The starting design is a 76-residue minibinder that sits with three helices against a mostly helical patch of a ferredoxin from Alphaproteobacteria.

Target sequence: MNQMSKEMQSCIDECLRCYQVCLGTAMTHCLETGGKHVEPQHFRLMMACAEICRTAAHFMLLNTPHHKHVCGECAEICTECAKDCERIGSMDDCVKACKQCAESCRAMAG

Starting binder: SFAEAVRQFARLVIADAMEGRSSEAGKRKAREDLLQAKALFASALQAALDDDPGSPKLQRHARISKRVFEEEIGAL

Computed backbone of the complex, before any changes:
């Protein structure tokens, strides 16, 4: 029934956590703080990161070989998102979640 | 506040759309970009509500987001 490797399950968990952290930070912290937190480039990057993380988790749950390409893109977007969140500051949880997700997705992509 | 942050975002989107364009082309681009942003915010707030159903704060934020974007689009 469950044929998922421990490595894939861990990557799914990291992606879902990163999705929740990015979405929650954007919709609450960023939209309550304003200023640099609502610069369109930054805000759109956070939303893209949340979306790709959810999509990567979904593809891995589908148990399809196509997940590796999505994980590769997820790693790239999460890396950019972490850097941008670091630049702006006050988003340590988002930075940490994005870096951990990027690392796991990079390994999954091969 | 949430409303002020959303309006700031919308105003920055408008400014980006107007950059290097005539008034009429800029307004058309701004309208397109604001409609897309309105849909993006609506989708994101609904996803947050799906994870925390019945949240009065998120429900209020969804209403505010919709209204602010509609006001900025209407003012173009």
């Amino acid at each position: 029934m469950n044929q998922m490797s421990k490595e894939m399950q861990s990557c799914i968990d990291e992606c879902l956590r990163c999705y929740q952290v990015c979405l929650g930070t954007a919709m609450t912290h960023c939209l309550e703080t304003g200023g640099k937190h609502v610069e369109p480039q930054h805000f759109r990057l956070m939303m893209a990161c949340a979306e790709i993380c959810r999509t990567a988790a979904h593809f891995m749950l589908l148990n399809t070989p196509h997940h590796k390409h999505v994980c590769g893109e997820c790693a790239e977007i999460c890396t950019e998102c972490a850097k941008d969140c670091e630049r702006i500051g006050s988003m340590d949880d988002c930075v940490k979640a994005c870096k951990q997700c990027a690392e796991s997705c990079r390994a999954m992509a091969g | 506040s949430f409303a002020e942050a959303v309006r700031q975002f919308a105003r920055l989107v408008i400014a980006d759309a107007m950059e290097g364009r005539s008034s009429e082309a800029g307004k058309r681009k701004a309208r397109e970009d604001l409609l897309q942003a309105k849909a993006l915010f609506a989708s994101a707030l609904q996803a947050a509500l799906d994870d925390d159903p019945g949240s009065p704060k998120l429900q209020r934020h969804a209403r505010i987001s919709k209204r602010v974007f509609e006001e900025e689009i209407g003012a173009l």

On the binder's first helix, Phe2 and Ala5 rest against target Leu31, Gln8 meets Val38 and hydrogen-bonds to the Gly35 backbone, Phe9 covers Val38, Pro40 and Phe43, and Leu12 touches Pro40. On its second helix, Leu40 meets target Met47, Phe41 spans Leu31 and Phe43, and Ala44 and Leu45 lie against Met27. On its third, Lys57 forms a salt bridge with target Glu32.

All structures and effects described here come from computation, not from experiment. Every substitution is in the binder.

## Trial 1: positions 44 and 61

Is the variant with Ala44→Trp and His61→Val worth synthesizing for tighter binding?

Prediction: No, it probably binds far worse than the starting design. Ala44 sits against target Met27, while His61 only grazes Met27 and Glu32. The variant cannot be placed reliably. Tryptophan may be too large for an alanine's space, but neither substitution is tested alone.

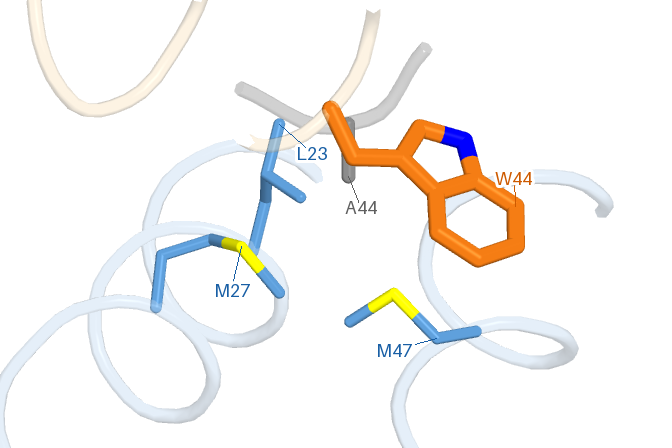
Ala44→Trp near target Leu23, Met27 and Met47, with the old side chain gray, the new one orange and target residues blue. Here and below, any dashes link polar atoms that lie close in one sampled model; the discussion ignores those that don't recur across predictions.

## Trial 2: positions 3 and 6

Do Ala3→Val and Val6→Phe compromise binding relative to the starting design?

Prediction: Yes, severely. Ala3 makes no lasting contact, and Val6 just brushes target Leu31. No dependable binding arrangement emerges, so crowding of Leu31 by the new ring is only a guess.

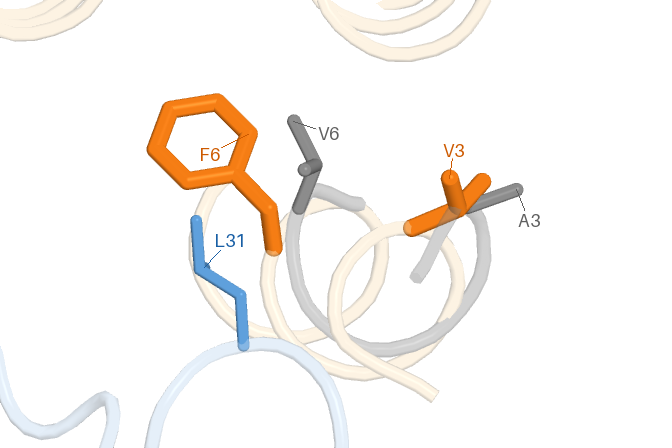
Val6→Phe and Ala3→Val, overlaid on the earlier design's pose, with target Leu31.

## Trial 3: position 40

Can the Leu40→Trp variant out-bind the starting design?

Prediction: No, it falls far short. Leucine nestles against target Met47, whereas the tryptophan variant has no convincing fit on the target. Both are hydrophobic, suggesting that the trouble is the size or shape of the rigid ring.

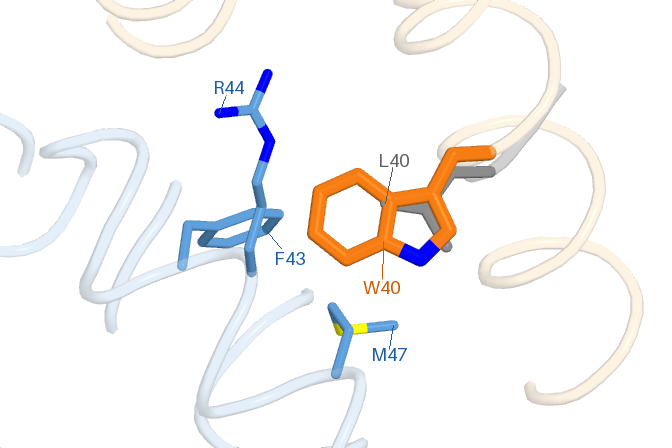
Leu40→Trp with target Phe43, Arg44 and Met47.

## Trial 4: positions 5 and 51

Does the variant with Ala5→Asn and Asp51→Met lose affinity for the target?

Prediction: No, it is expected to gain affinity over the starting design. Asn5 keeps alanine's contact with target Leu31, reaches Gly34 and hydrogen-bonds to the backbone of Leu31 and Glu32. An amide suits the end of a helix, where backbone carbonyls often lack partners. Met51 lies along target Gln20 and Leu23, where aspartate only skimmed Tyr19.

Elsewhere, binder His61 settles against target Glu32, and binder Gln8 loses its bond to Gly35. Either substitution could account for the gain, and both are carried forward.

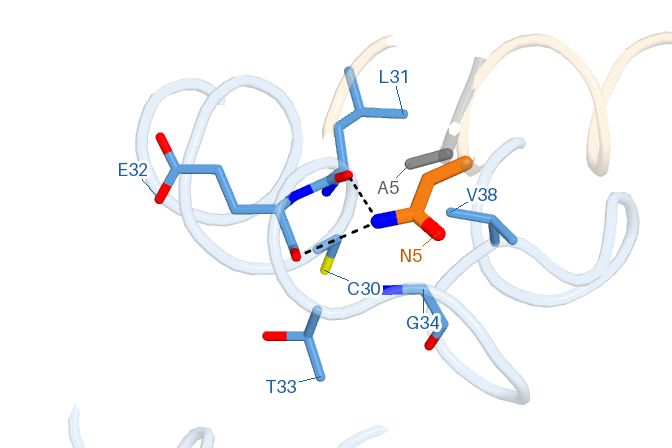
Ala5→Asn with target Leu31, Glu32, Gly34 and their neighbors.

## Trial 5: positions 12 and 41

Is the variant with Leu12→Phe and Phe41→Glu worth making for tighter binding?

Prediction: No, it probably binds far worse than the best design so far. Leu12 covers target Pro40, and Phe41 covers Leu31 and Phe43. The variant has no reliable placement. Burying a charge against this oily surface is a likely cost, though Phe12 may contribute.

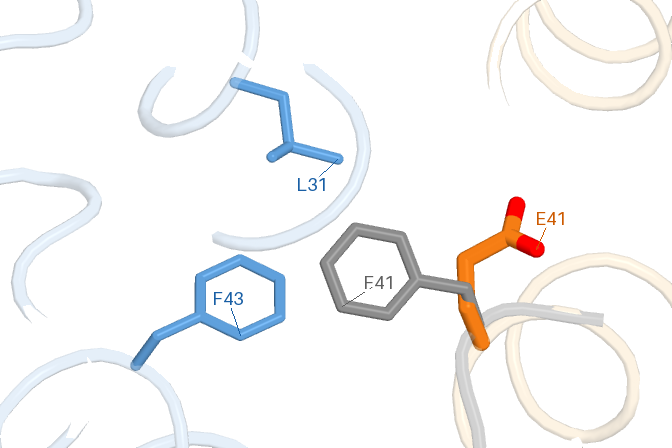
Phe41→Glu, overlaid on the earlier design's pose, with target Leu31 and Phe43.

## Trial 6: position 5

Does Asn5→Gln compromise binding relative to the best design so far?

Prediction: Yes, greatly. Glutamine still touches target Leu31 and Gly34, but the backbone hydrogen bonds vanish. Binder Phe9 also loses target Val38, and His61 loses Glu32. The extra methylene probably carries the amide past its partners.

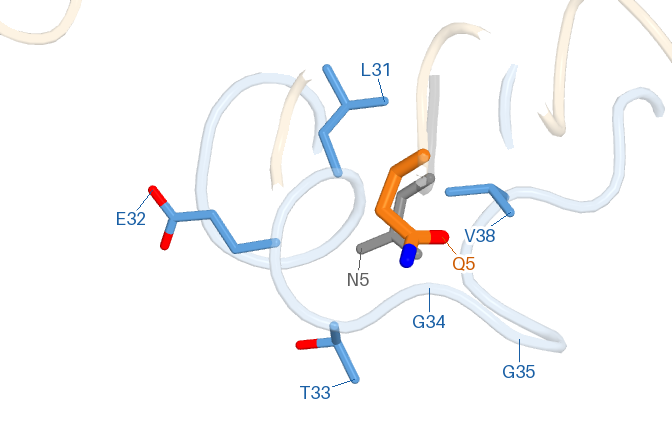
Asn5→Gln with target Leu31 through Gly35 and Val38.

## Trial 7: positions 2 and 13

Can the variant with Phe2→Trp and Val13→Met out-bind the best design so far?

Prediction: No, it falls far short. Trp2 keeps target Leu31 and adds Glu32, while Met13 presses on Pro40 and Arg44, which valine hardly reached. Binder Asp16 gains a salt bridge to Arg44, and Leu58 meets Thr28. However, binder Asn5 stops packing against Leu31, and Leu40 leaves Met47. Those losses may matter, but the contacts do not clearly explain so large a drop.

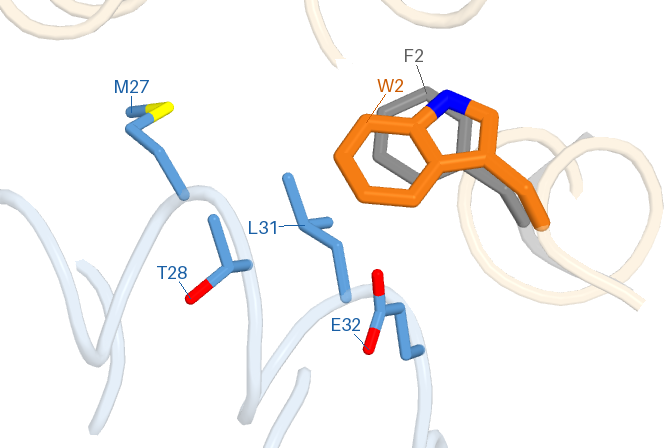
Phe2→Trp with target Met27, Thr28, Leu31 and Glu32.

## Trial 8: position 61

Does the His61→Tyr variant lose affinity for the target?

Prediction: No, its computed affinity is far above that of the best design so far. Histidine rests on target Glu32 and hydrogen-bonds to the Met27 backbone. Tyrosine keeps the packing and bonds to Glu32 instead, plausibly because its hydroxyl is a donor with longer reach. Tyr61 is carried forward.

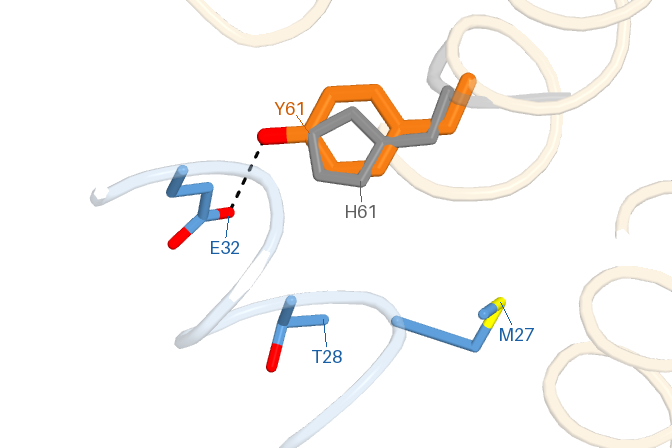
His61→Tyr with target Met27, Thr28 and Glu32.

## Trial 9: position 51

Is the Met51→Ser variant worth synthesizing for tighter binding?

Prediction: Probably not; binding looks about unchanged. Serine gives up methionine's packing against target Gln20 and Leu23, leaving only a faint touch on Gln20. That packing seems to add little, which points to Asn5 as the main contributor in trial 4. Met51 stays.

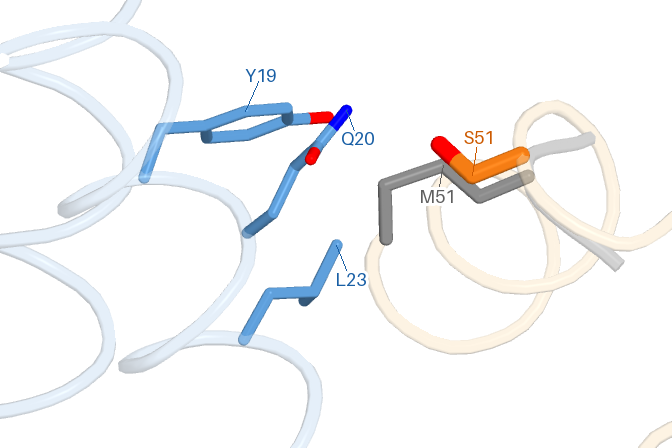
Met51→Ser with target Tyr19, Gln20 and Leu23.

## Trial 10: position 6

Does Val6→Leu compromise binding relative to the best design so far?

Prediction: Yes, modelled binding weakens. Leucine makes fuller contact with target Leu31 than valine does, and binder Phe41 picks up Met27. These added contacts leave the decline unexplained.

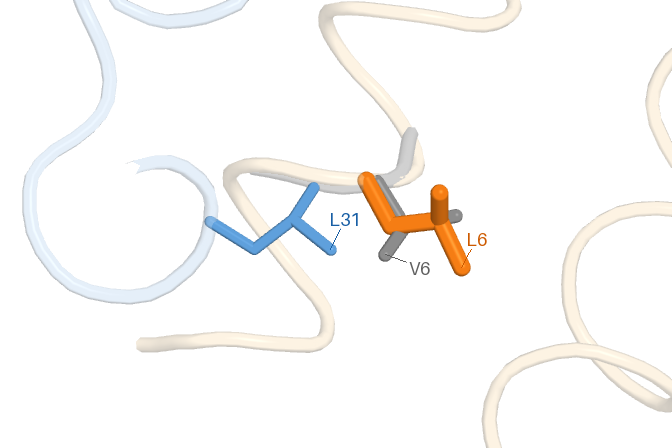
Val6→Leu with target Leu31.

## Trial 11: position 41

Can the Phe41→Val variant out-bind the best design so far?

Prediction: No, it falls short. Phenylalanine bridges target Leu31 and Phe43, whereas valine reaches only Phe43. Being hydrophobic is apparently not enough without the size to span both.

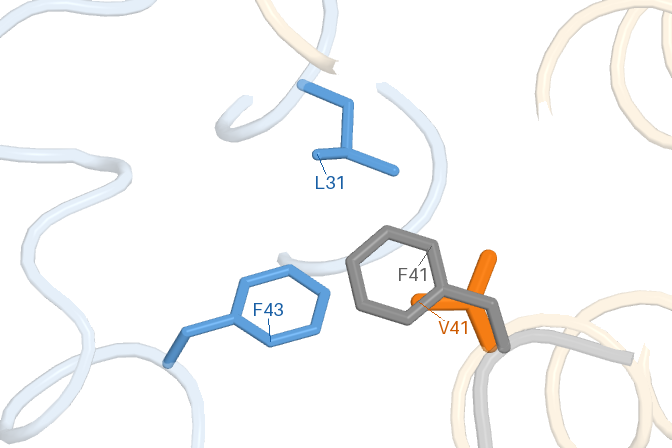
Phe41→Val with target Leu31 and Phe43.

## Trial 12: positions 9 and 47

Does the variant with Phe9→Met and Ala47→Met lose affinity for the target?

Prediction: Yes, a large loss is expected. Met9 keeps target Val38 and Phe43 but misses Pro40. Met47 meets target Leu23 and Arg54, where alanine grazed Tyr19 and Leu23, and binder Leu40 gains Phe43. Losing the broad ring at position 9 may outweigh these additions, although the substitutions cannot be judged separately.

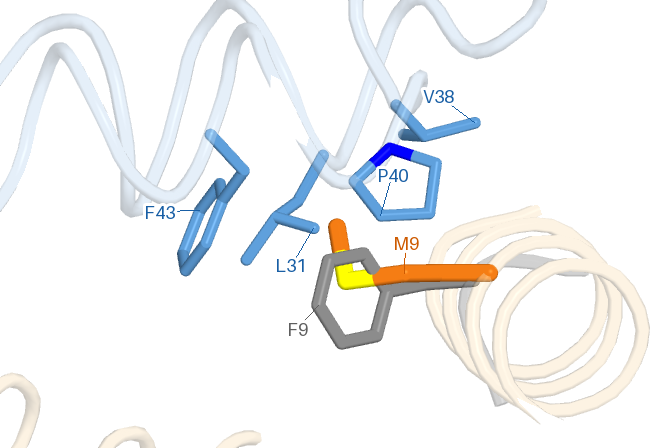
Phe9→Met with target Leu31, Val38, Pro40 and Phe43.

## Trial 13: position 61

Is the Tyr61→Leu variant worth making for tighter binding?

Prediction: No, it probably binds far worse than the best design so far. Leucine loses both the hydrogen bond and the packing with target Glu32, and scarcely reaches Met27. This supports the value of a long ring with a polar tip.

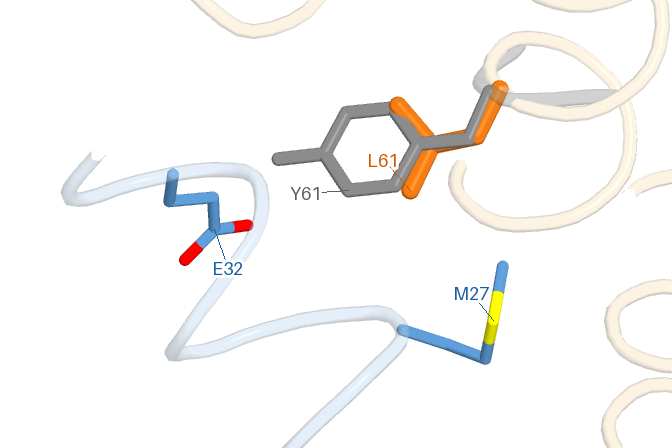
Tyr61→Leu with target Met27 and Glu32.

## Trial 14: positions 16 and 45

Do Asp16→Asn and Leu45→Arg compromise binding relative to the best design so far?

Prediction: Yes, computed binding is weaker. Position 16 still skims target Pro40, and Arg45 lies against Met27 as leucine did. Binder Phe2, Val6 and Phe41 gain contact with target Glu32, Leu31 and Met27, respectively, while Phe9, Leu40 and Ala44 lose Pro40, Met47 and Met27. A charge beside Met27 may shift the fit, but Asn16 could share the responsibility.

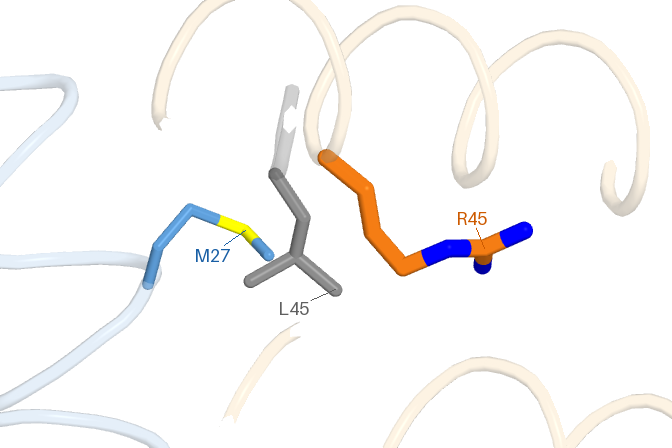
Leu45→Arg with target Met27.

## Trial 15: position 45

Can the Leu45→Tyr variant out-bind the best design so far?

Prediction: Yes, it is expected to. Tyrosine keeps leucine's contact with target Met27 and adds a hydrogen bond to its backbone, a likely source of the gain. Binder Phe41 also reaches Met27, Tyr61 meets Thr28, and Met51 trades Leu23 for Tyr19. Tyr45 is carried forward.

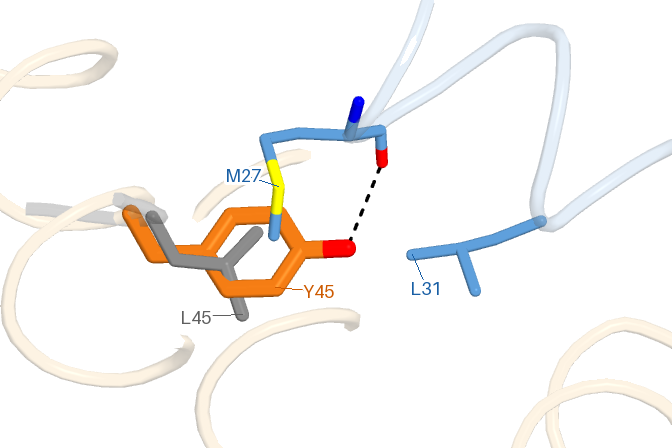
Leu45→Tyr with target Met27 and Leu31.

## Trial 16: position 56

Does the Pro56→Glu variant lose affinity for the target?

Prediction: No, it roughly matches the best design so far. Neither side chain makes lasting contact with the target, which fits the neutral result. Pro56 stays.

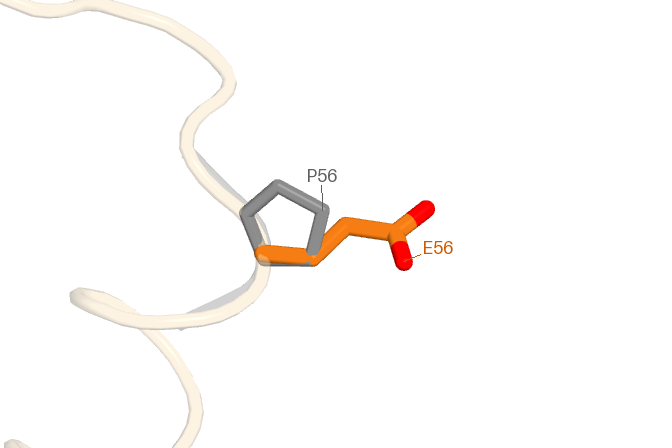
Pro56→Glu, with no target residue near enough to draw.

## What does this target want from a binder?

The best design overall carries Ala5→Asn, Leu45→Tyr, Asp51→Met and His61→Tyr. Its interface is modelled with confidence, and it is predicted to bind far better than the start.

Final binder: SFAENVRQFARLVIADAMEGRSSEAGKRKAREDLLQAKALFASAYQAALDMDPGSPKLQRYARISKRVFEEEIGAL

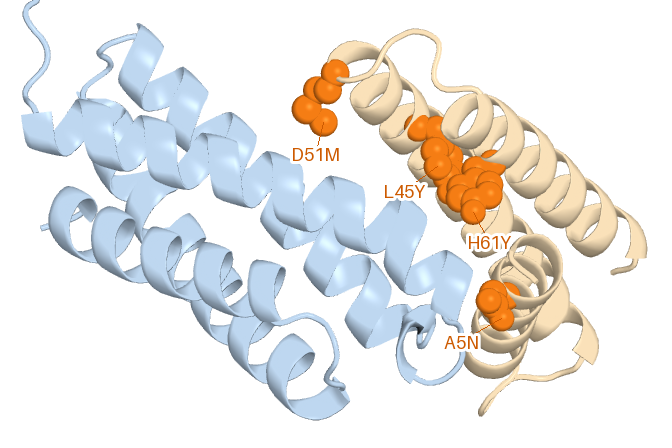
The final complex, with the target pale blue, the binder pale orange and side chains that differ from the start as orange spheres.

The predictions favor hydrophobic cover over target Met27, Leu31, Val38, Pro40, Phe43 and Met47, with phenylalanines at binder positions 9 and 41 and leucine at 40. Around that core, they favor hydrogen-bonding groups of well-matched reach: asparagine at 5 for the Leu31 and Glu32 backbone, tyrosine at 45 for the Met27 backbone, and tyrosine at 61 for Glu32, which also pairs with binder Lys57. Positions 51 and 56 tolerate the changes tried.

They argue against a longer amide at 5, a smaller side chain at 41, leucine at 61, and extra bulk at 6 or 40. Tryptophan at 2 or 44, methionine at 9, and charge at 41 or 45 also look unfavorable, though that evidence comes only from paired substitutions. Extra contacts alone do not ensure better predicted binding, and the favored variants add hydrogen bonds while keeping the hydrophobic core in place.